Designing a minibinder against an HTH luxR-type domain-containing protein

The target was an HTH luxR-type domain-containing protein from the Terrabacteria group.

Target sequence: MISLLNGGVMTRQAAARERIAALTAREREVLALVGTGLSNAEIGERLFLVEGTVKVYVSTMLSRLGLKNRVQAAVLAYQAGLVEE

Starting binder: SEEDIDDIAEEAADIAEKVLELVDKIDDKEVKKKAVESGIEIIEKIVKEKEEEAKKKDKKTKKRKKRSKYRTLLKIIIKNIPNELS

Predicted starting complex, target first:
């Protein structure tokens, strides 16, 4: 119930993970790789997908998350703890 | 703190969005490239300024991996701006 304060019981990571909970496992893999800074071509190499298919995954994921661009997705991935330092 | 990093991440993402919106209106590829470079420089300045503020505020945290987190955040944002345009 108490969810409006920053740094309170619900962390930014917990909020970010809740936001991405509806993504499929494949979409989460793509999101994580976006968060590491990989291009669509590099993601395709990692996941054995052609670059055009990755582009569709990214655009679909952005739409489902209500995000306008992949930079926002990368920040969300970082906040959700999907990005290794 | 982690909250400070998350706040700067959201601010930097907002700036990146404005850069991308502006760049979308530019037809000339060289002008577009210069605009992207300028936007990245602004983001770098903001992230580095926030990192410096954090060092003044929390000296013990400075000795941990917090600098690594600022650098990681900067890297992923900067890389994803041109990736969005590719």

Nothing here was measured: every structure and every effect on binding was a computed prediction.

1. The first mutant, Ile81→Leu + Glu84→Val, ranked far worse than the starting design, which remained the template, meaning the best design so far. The binder's Glu84, in helix 3, had rested against target Asn69 and Arg70 and hydrogen-bonded to the Arg70 backbone, while binder Ile81 had only grazed target Val71. The mutant could not be placed reliably on the target. A valine side chain cannot make that hydrogen bond, a plausible cause, although the two substitutions were not tested apart.

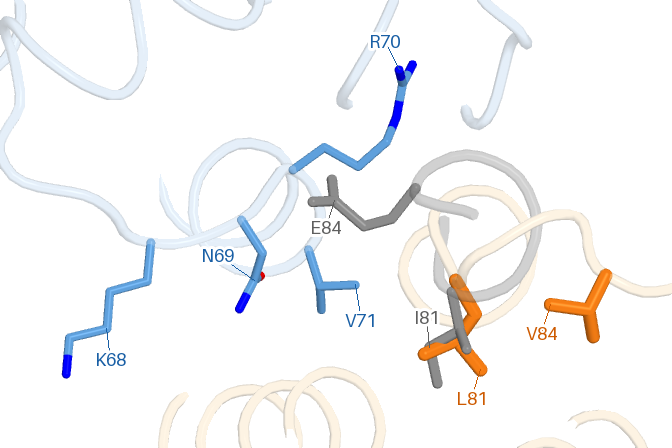
Glu84→Val + Ile81→Leu overlaid on the template's pose near target Asn69, Arg70 and Val71, with old side chains gray, new ones orange and target residues blue. The close-ups each come from a single predicted structure, whose polar contacts are dashed; the text counts only contacts that most of the models share.

2. Ala13→Val + Glu17→Asp improved predicted binding. In helix 1, Val13 kept alanine's contact with target Val75 and also reached Gln72. Asp17 gave up glutamate's salt bridge to target Lys68, but kept the hydrogen bond to Gln72 and added one to Asn69. Elsewhere, the salt bridges to target Arg12 shifted from binder Asp7 and Glu10 to Asp6, and binder Ile5 left target Tyr78. A fuller hydrophobic group beside a shorter acid may have seated the helix better. Both substitutions entered the template, sharing the credit.

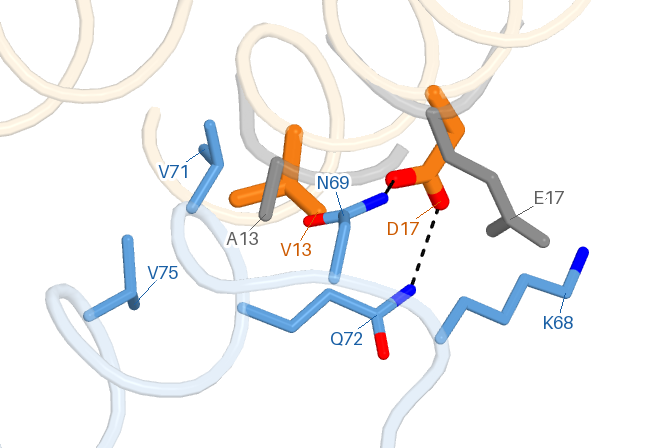
Ala13→Val + Glu17→Asp with target Lys68, Asn69, Val71, Gln72 and Val75.

3. With Ile76→Asp + Asn83→Thr, the design came out far behind the new template in the prediction. Binder Ile76 had lain against target Gly35, Ala74 and Tyr78, and binder Asn83 had hydrogen-bonded to the backbone of target Gly37 and Leu38. No dependable binding position emerged. Aspartate would bring a charge into largely nonpolar surroundings, and threonine might not reach the backbone as asparagine did; either could have been responsible.

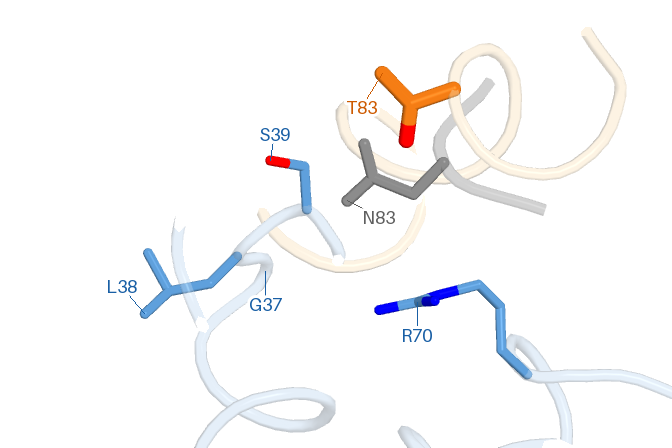
Asn83→Thr overlaid on the template's pose, beside target Gly37, Leu38, Ser39 and Arg70.

4. Ala9→Gly + Ile77→Thr was predicted to bind much more weakly. Binder Ile77, in helix 3, had packed against target Val71 and Val75, which the smaller, more polar threonine only brushed. In helix 1, Gly9 lost alanine's faint contact with target Val75. Together they probably left this hydrophobic patch poorly covered, and the flexible glycine may also have loosened its helix.

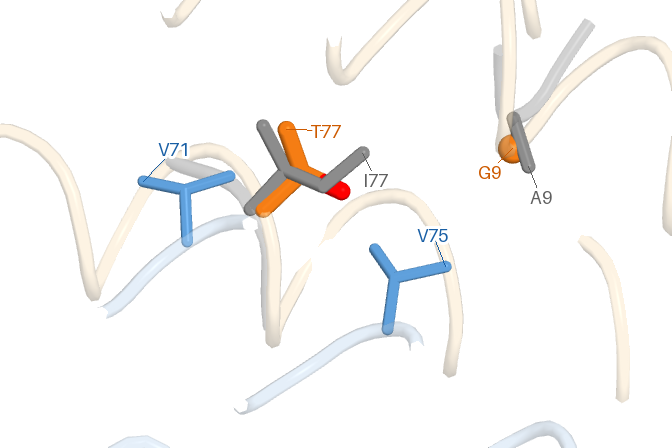
Ala9→Gly + Ile77→Thr with target Val71 and Val75.

5. Next came Asp6→Trp + Leu73→Gln, which greatly reduced predicted binding. Trp6 still leaned on target Arg12 but could not form aspartate's salt bridge, although binder Glu10 regained one there. In helix 3, Gln73 lay against target Val75 and Tyr78, where leucine had only skimmed Val75, and binder Ala16 lost touch with target Val71. More contact need not help: a polar amide is costly to remove from water, which may have mattered here, as may the lost charge.

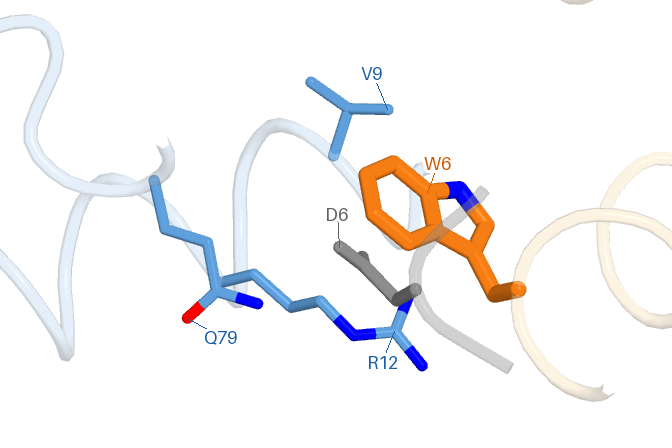
Asp6→Trp with target Val9, Arg12 and Gln79.

6. Ile76→Thr + Ile77→Asn ranked far worse. These neighboring isoleucines had covered target Gly35, Val71, Ala74, Val75 and Tyr78 between them, and with both made polar the model found no convincing arrangement. As in the fourth mutant, a polar residue facing the target's valines was a likely liability, though again it came with a second substitution.

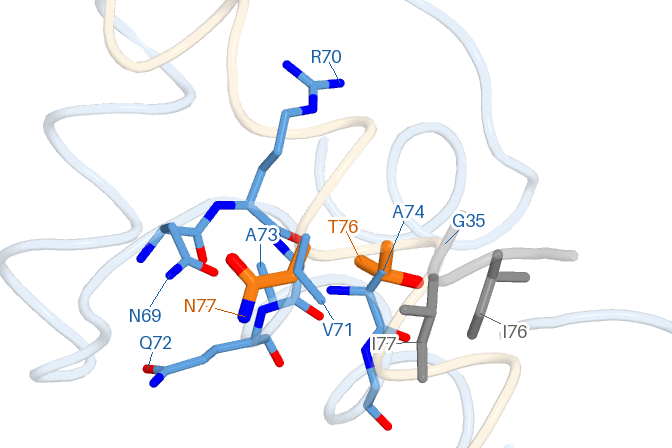
Ile76→Thr + Ile77→Asn overlaid on the template's pose, near target Gly35, Val71, Ala74 and Val75.

7. Leu20→Trp + Lys69→His fell far behind in the prediction. Binder Leu20, in helix 1, had touched target Asn69, while the binder's own Lys69, in helix 3, had rested on target Glu85. The mutant's placement was too uncertain to read new contacts from. Tryptophan might have crowded its site, or histidine might have lacked lysine's reach and steady charge.

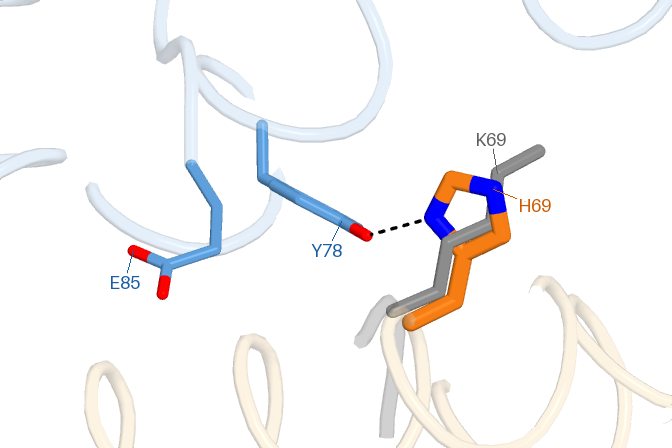
Lys69→His with target Tyr78 and Glu85.

8. For Val13→Tyr + Lys69→Leu, predicted binding was sharply reduced, and no trustworthy complex emerged. Binder Val13 had fitted against target Gln72 and Val75, in a space that accepted alanine or valine but was perhaps too tight for an aromatic ring. Leucine also removed the positive charge beside target Glu85, so the cause remained ambiguous.

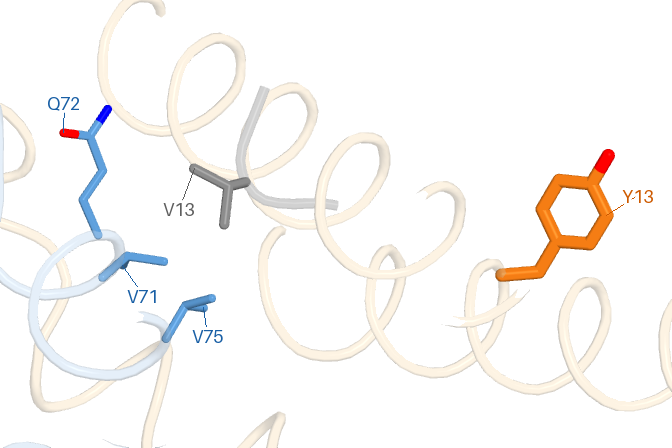
Val13→Tyr overlaid on the template's pose, beside target Val71, Gln72 and Val75.

9. The single substitution Ile76→Gly came out ahead in the prediction and joined the template. Isoleucine had pressed on target Gly35, Ala74 and Tyr78, whereas glycine made only light contact with Gly35, Thr36, Gly37 and Ala74. Its neighbors adjusted: binder Leu73 now met target Tyr78, and binder Thr72 exchanged target Glu85 for Val83. Glycine usually costs a helix some stability, but removing the side chain may have let helix 3 settle more comfortably. The aspartate and threonine tried here earlier would not have freed as much room.

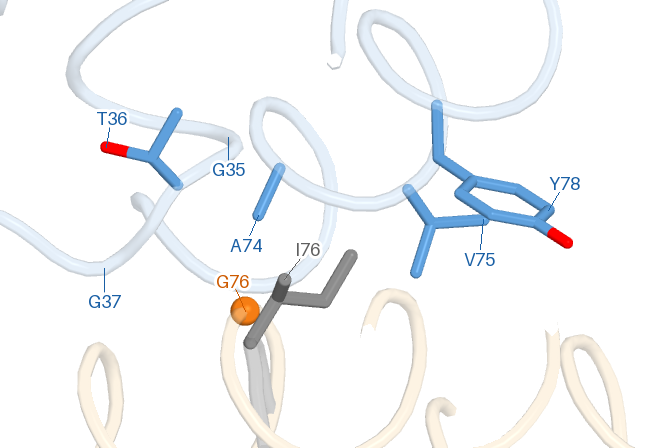
Ile76→Gly with target Gly35, Thr36, Gly37, Ala74 and Tyr78.

10. Leu73→Ala + Glu84→Tyr ranked far worse than this updated template. The binder had held target Tyr78 with Leu73 and the target's Arg70 backbone with Glu84, and now had no well-defined position. Alanine was probably too short for the first contact, and tyrosine ill-shaped for the second. Both mutants lacking Glu84 had fared badly, which suggested its importance without isolating it.

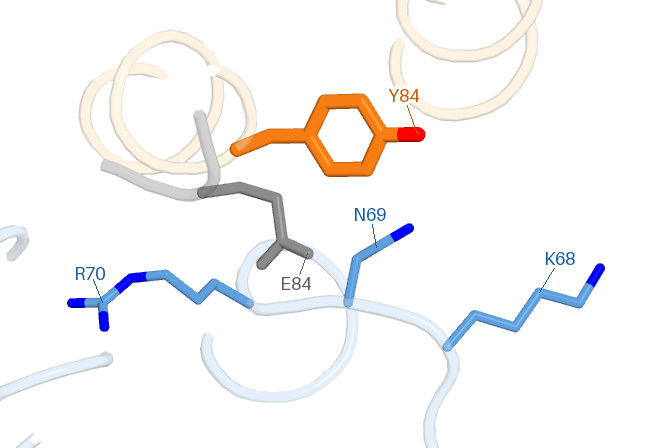
Glu84→Tyr with target Lys68, Asn69 and Arg70.

11. Ile77→Val + Lys79→Ser left predicted binding essentially unchanged, so the template was kept. Val77 retained the contact with target Val71 but lost Val75, and Ser79 sat against target Gly37 as lysine had. Binder position 79 apparently needed neither length nor charge. Valine is close in shape to the threonine tried at 77, hinting that nonpolar character mattered more there than full size.

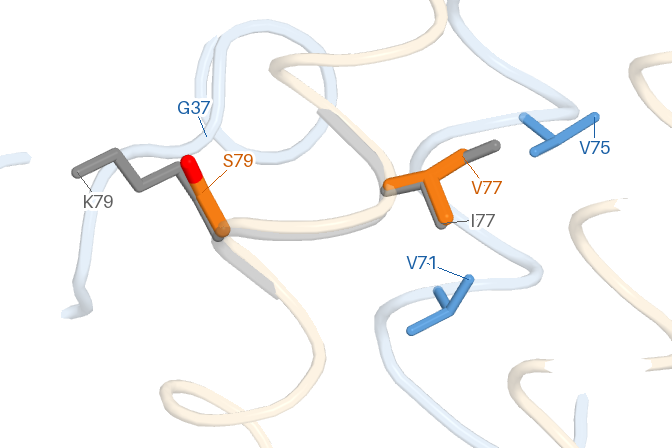
Ile77→Val + Lys79→Ser with target Gly37, Val71 and Val75.

12. Lys69→Arg alone ranked about level with the template and was not adopted. By this stage binder Lys69 made a backbone hydrogen bond with target Tyr78. Arginine preserved it and added a further hydrogen bond to the same residue. The addition brought no evident gain, perhaps because water competes well for such bonds.

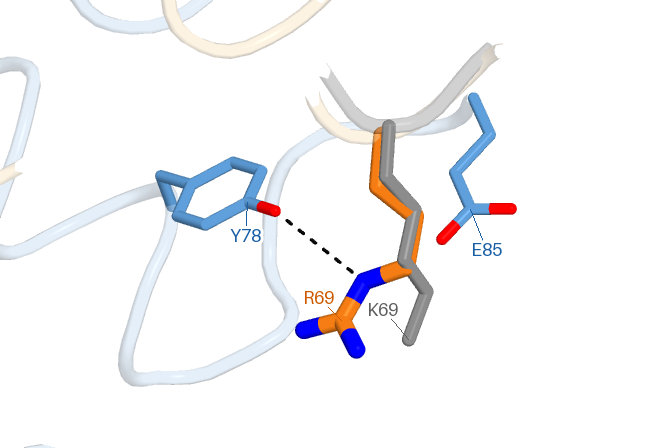
Lys69→Arg with target Tyr78 and Glu85.

13. Glu21→Asp + Lys69→Arg also finished roughly even in the prediction, leaving the template as it was. Arg69 repeated its bonds to target Tyr78. In helix 1, Asp21 maintained glutamate's salt bridge to target Lys68, while binder Asp17 lost the bridge it made to that lysine in the current template. Either acid therefore seemed acceptable at position 21.

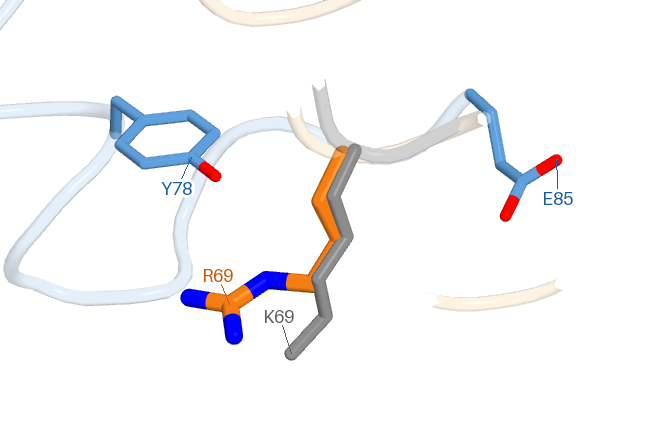
Lys69→Arg beside target Tyr78 and Glu85.

14. Glu3→Asp + Asp17→Gln was predicted to bind about as tightly as the template and was not carried forward. Asp3 lost glutamate's glancing contact with target Arg12. Gln17 kept the hydrogen bond to target Gln72, but dropped the one to Asn69 and the salt bridge to Lys68. Glutamate, aspartate and glutamine at binder position 17 had all bonded to target Gln72, suggesting that this interaction may have counted for more than the charge.

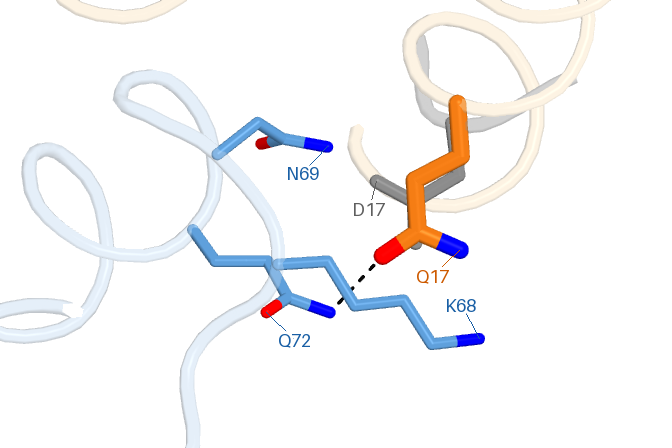
Asp17→Gln with target Lys68, Asn69 and Gln72.

15. After the charge reversal Glu10→Lys, predicted binding was about the same, and the template stood. Binder Glu10 had formed a salt bridge with target Arg12 in this template, whereas lysine found no lasting partner. That bridge had come and gone in earlier designs and appeared dispensable, possibly because binder Asp6 also paired with the arginine.

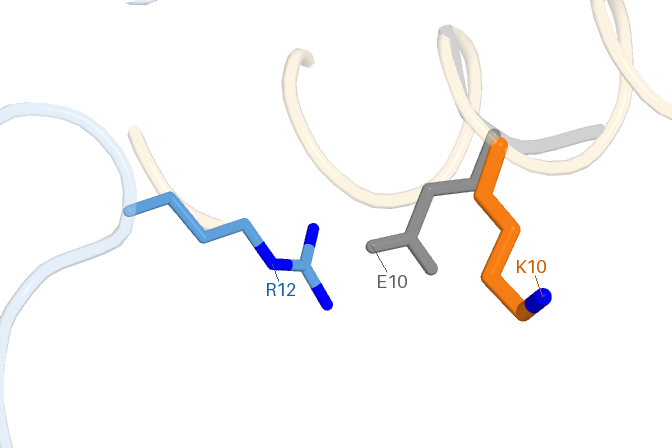
Glu10→Lys with target Arg12.

16. Ala16→Val + Lys69→Trp ranked far below the template. Binder Ala16 had nestled against target Val71, and binder Lys69 had made its backbone hydrogen bond with target Tyr78; the mutant could not be positioned with any certainty. A branched valine may have pushed helix 1 away, or the bulky tryptophan may have fitted poorly beside the target's tyrosine.

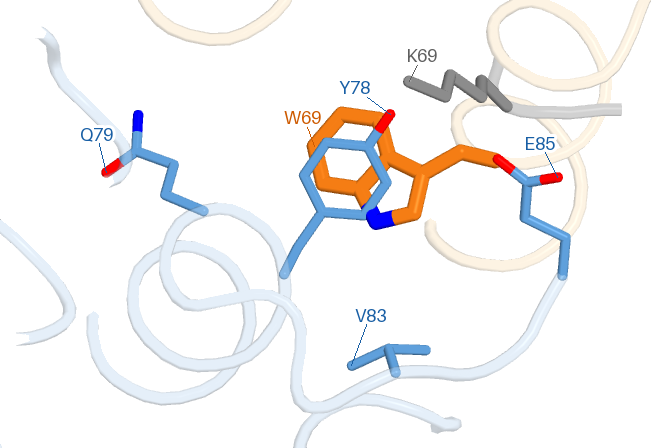
Lys69→Trp overlaid on the template's pose, near target Tyr78, Gln79, Val83 and Glu85.

17. Lys69→Phe + Lys75→Arg was predicted to bind far more weakly, again without a reliable bound structure. Binder Lys75 had only grazed target Thr36, and arginine kept its charge, so suspicion fell more on phenylalanine replacing the lysine near target Tyr78. A backbone hydrogen bond does not obviously require lysine, however, and the contacts did not explain so large a loss.

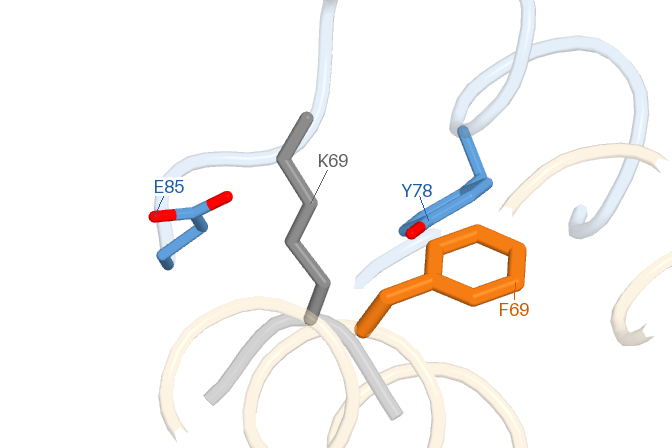
Lys69→Phe overlaid on the template's pose, beside target Tyr78 and Glu85.

The best design overall was the ninth mutant, which carried Ala13→Val + Glu17→Asp + Ile76→Gly and ranked far better than the start.

Final binder: SEEDIDDIAEEAVDIADKVLELVDKIDDKEVKKKAVESGIEIIEKIVKEKEEEAKKKDKKTKKRKKRSKYRTLLKGIIKNIPNELS

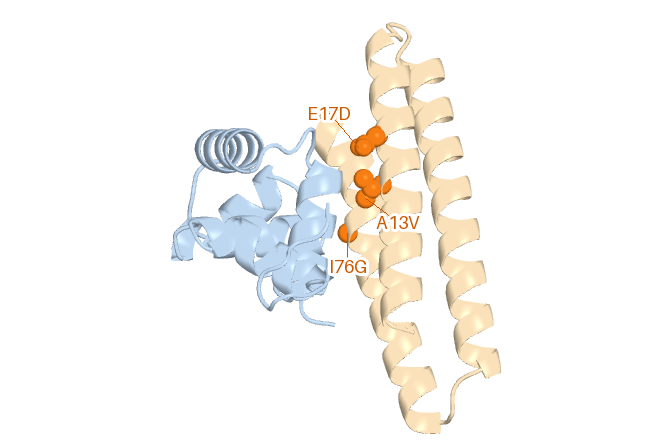
The whole final complex, with the target pale blue, the binder pale orange and the substitutions Ala13→Val + Glu17→Asp + Ile76→Gly as orange spheres.

So what did this target want? The predictions favored a binder whose helices 1 and 3 covered target Val71, Val75 and Tyr78 with modestly sized nonpolar side chains: valine at 13, alanine at 16, leucine at 73, and isoleucine or valine at 77. At binder position 76, facing the target around Gly35 and Ala74, they preferred glycine to isoleucine, the only gain traced to a single substitution.

Around that center, the favored designs kept binder Asn80, Asn83 and Glu84 hydrogen-bonded to the target backbone at Val34, Gly37, Leu38 and Arg70, although Asn80 was never varied. They also had a hydrogen-bonding partner for target Gln72 at binder position 17, an acid at 6 facing target Arg12, and lysine or arginine at 69. Binder positions 3, 10, 21 and 79 tolerated the substitutions tried.

The predictions disfavored mutants with polar residues at binder positions 73, 76 or 77, added bulk at 6, 16 or 20, an aromatic ring at 13, a ring or leucine at 69, or a replacement for Glu84. Each of those warnings came from paired substitutions, so each was a likely hazard rather than an established cause.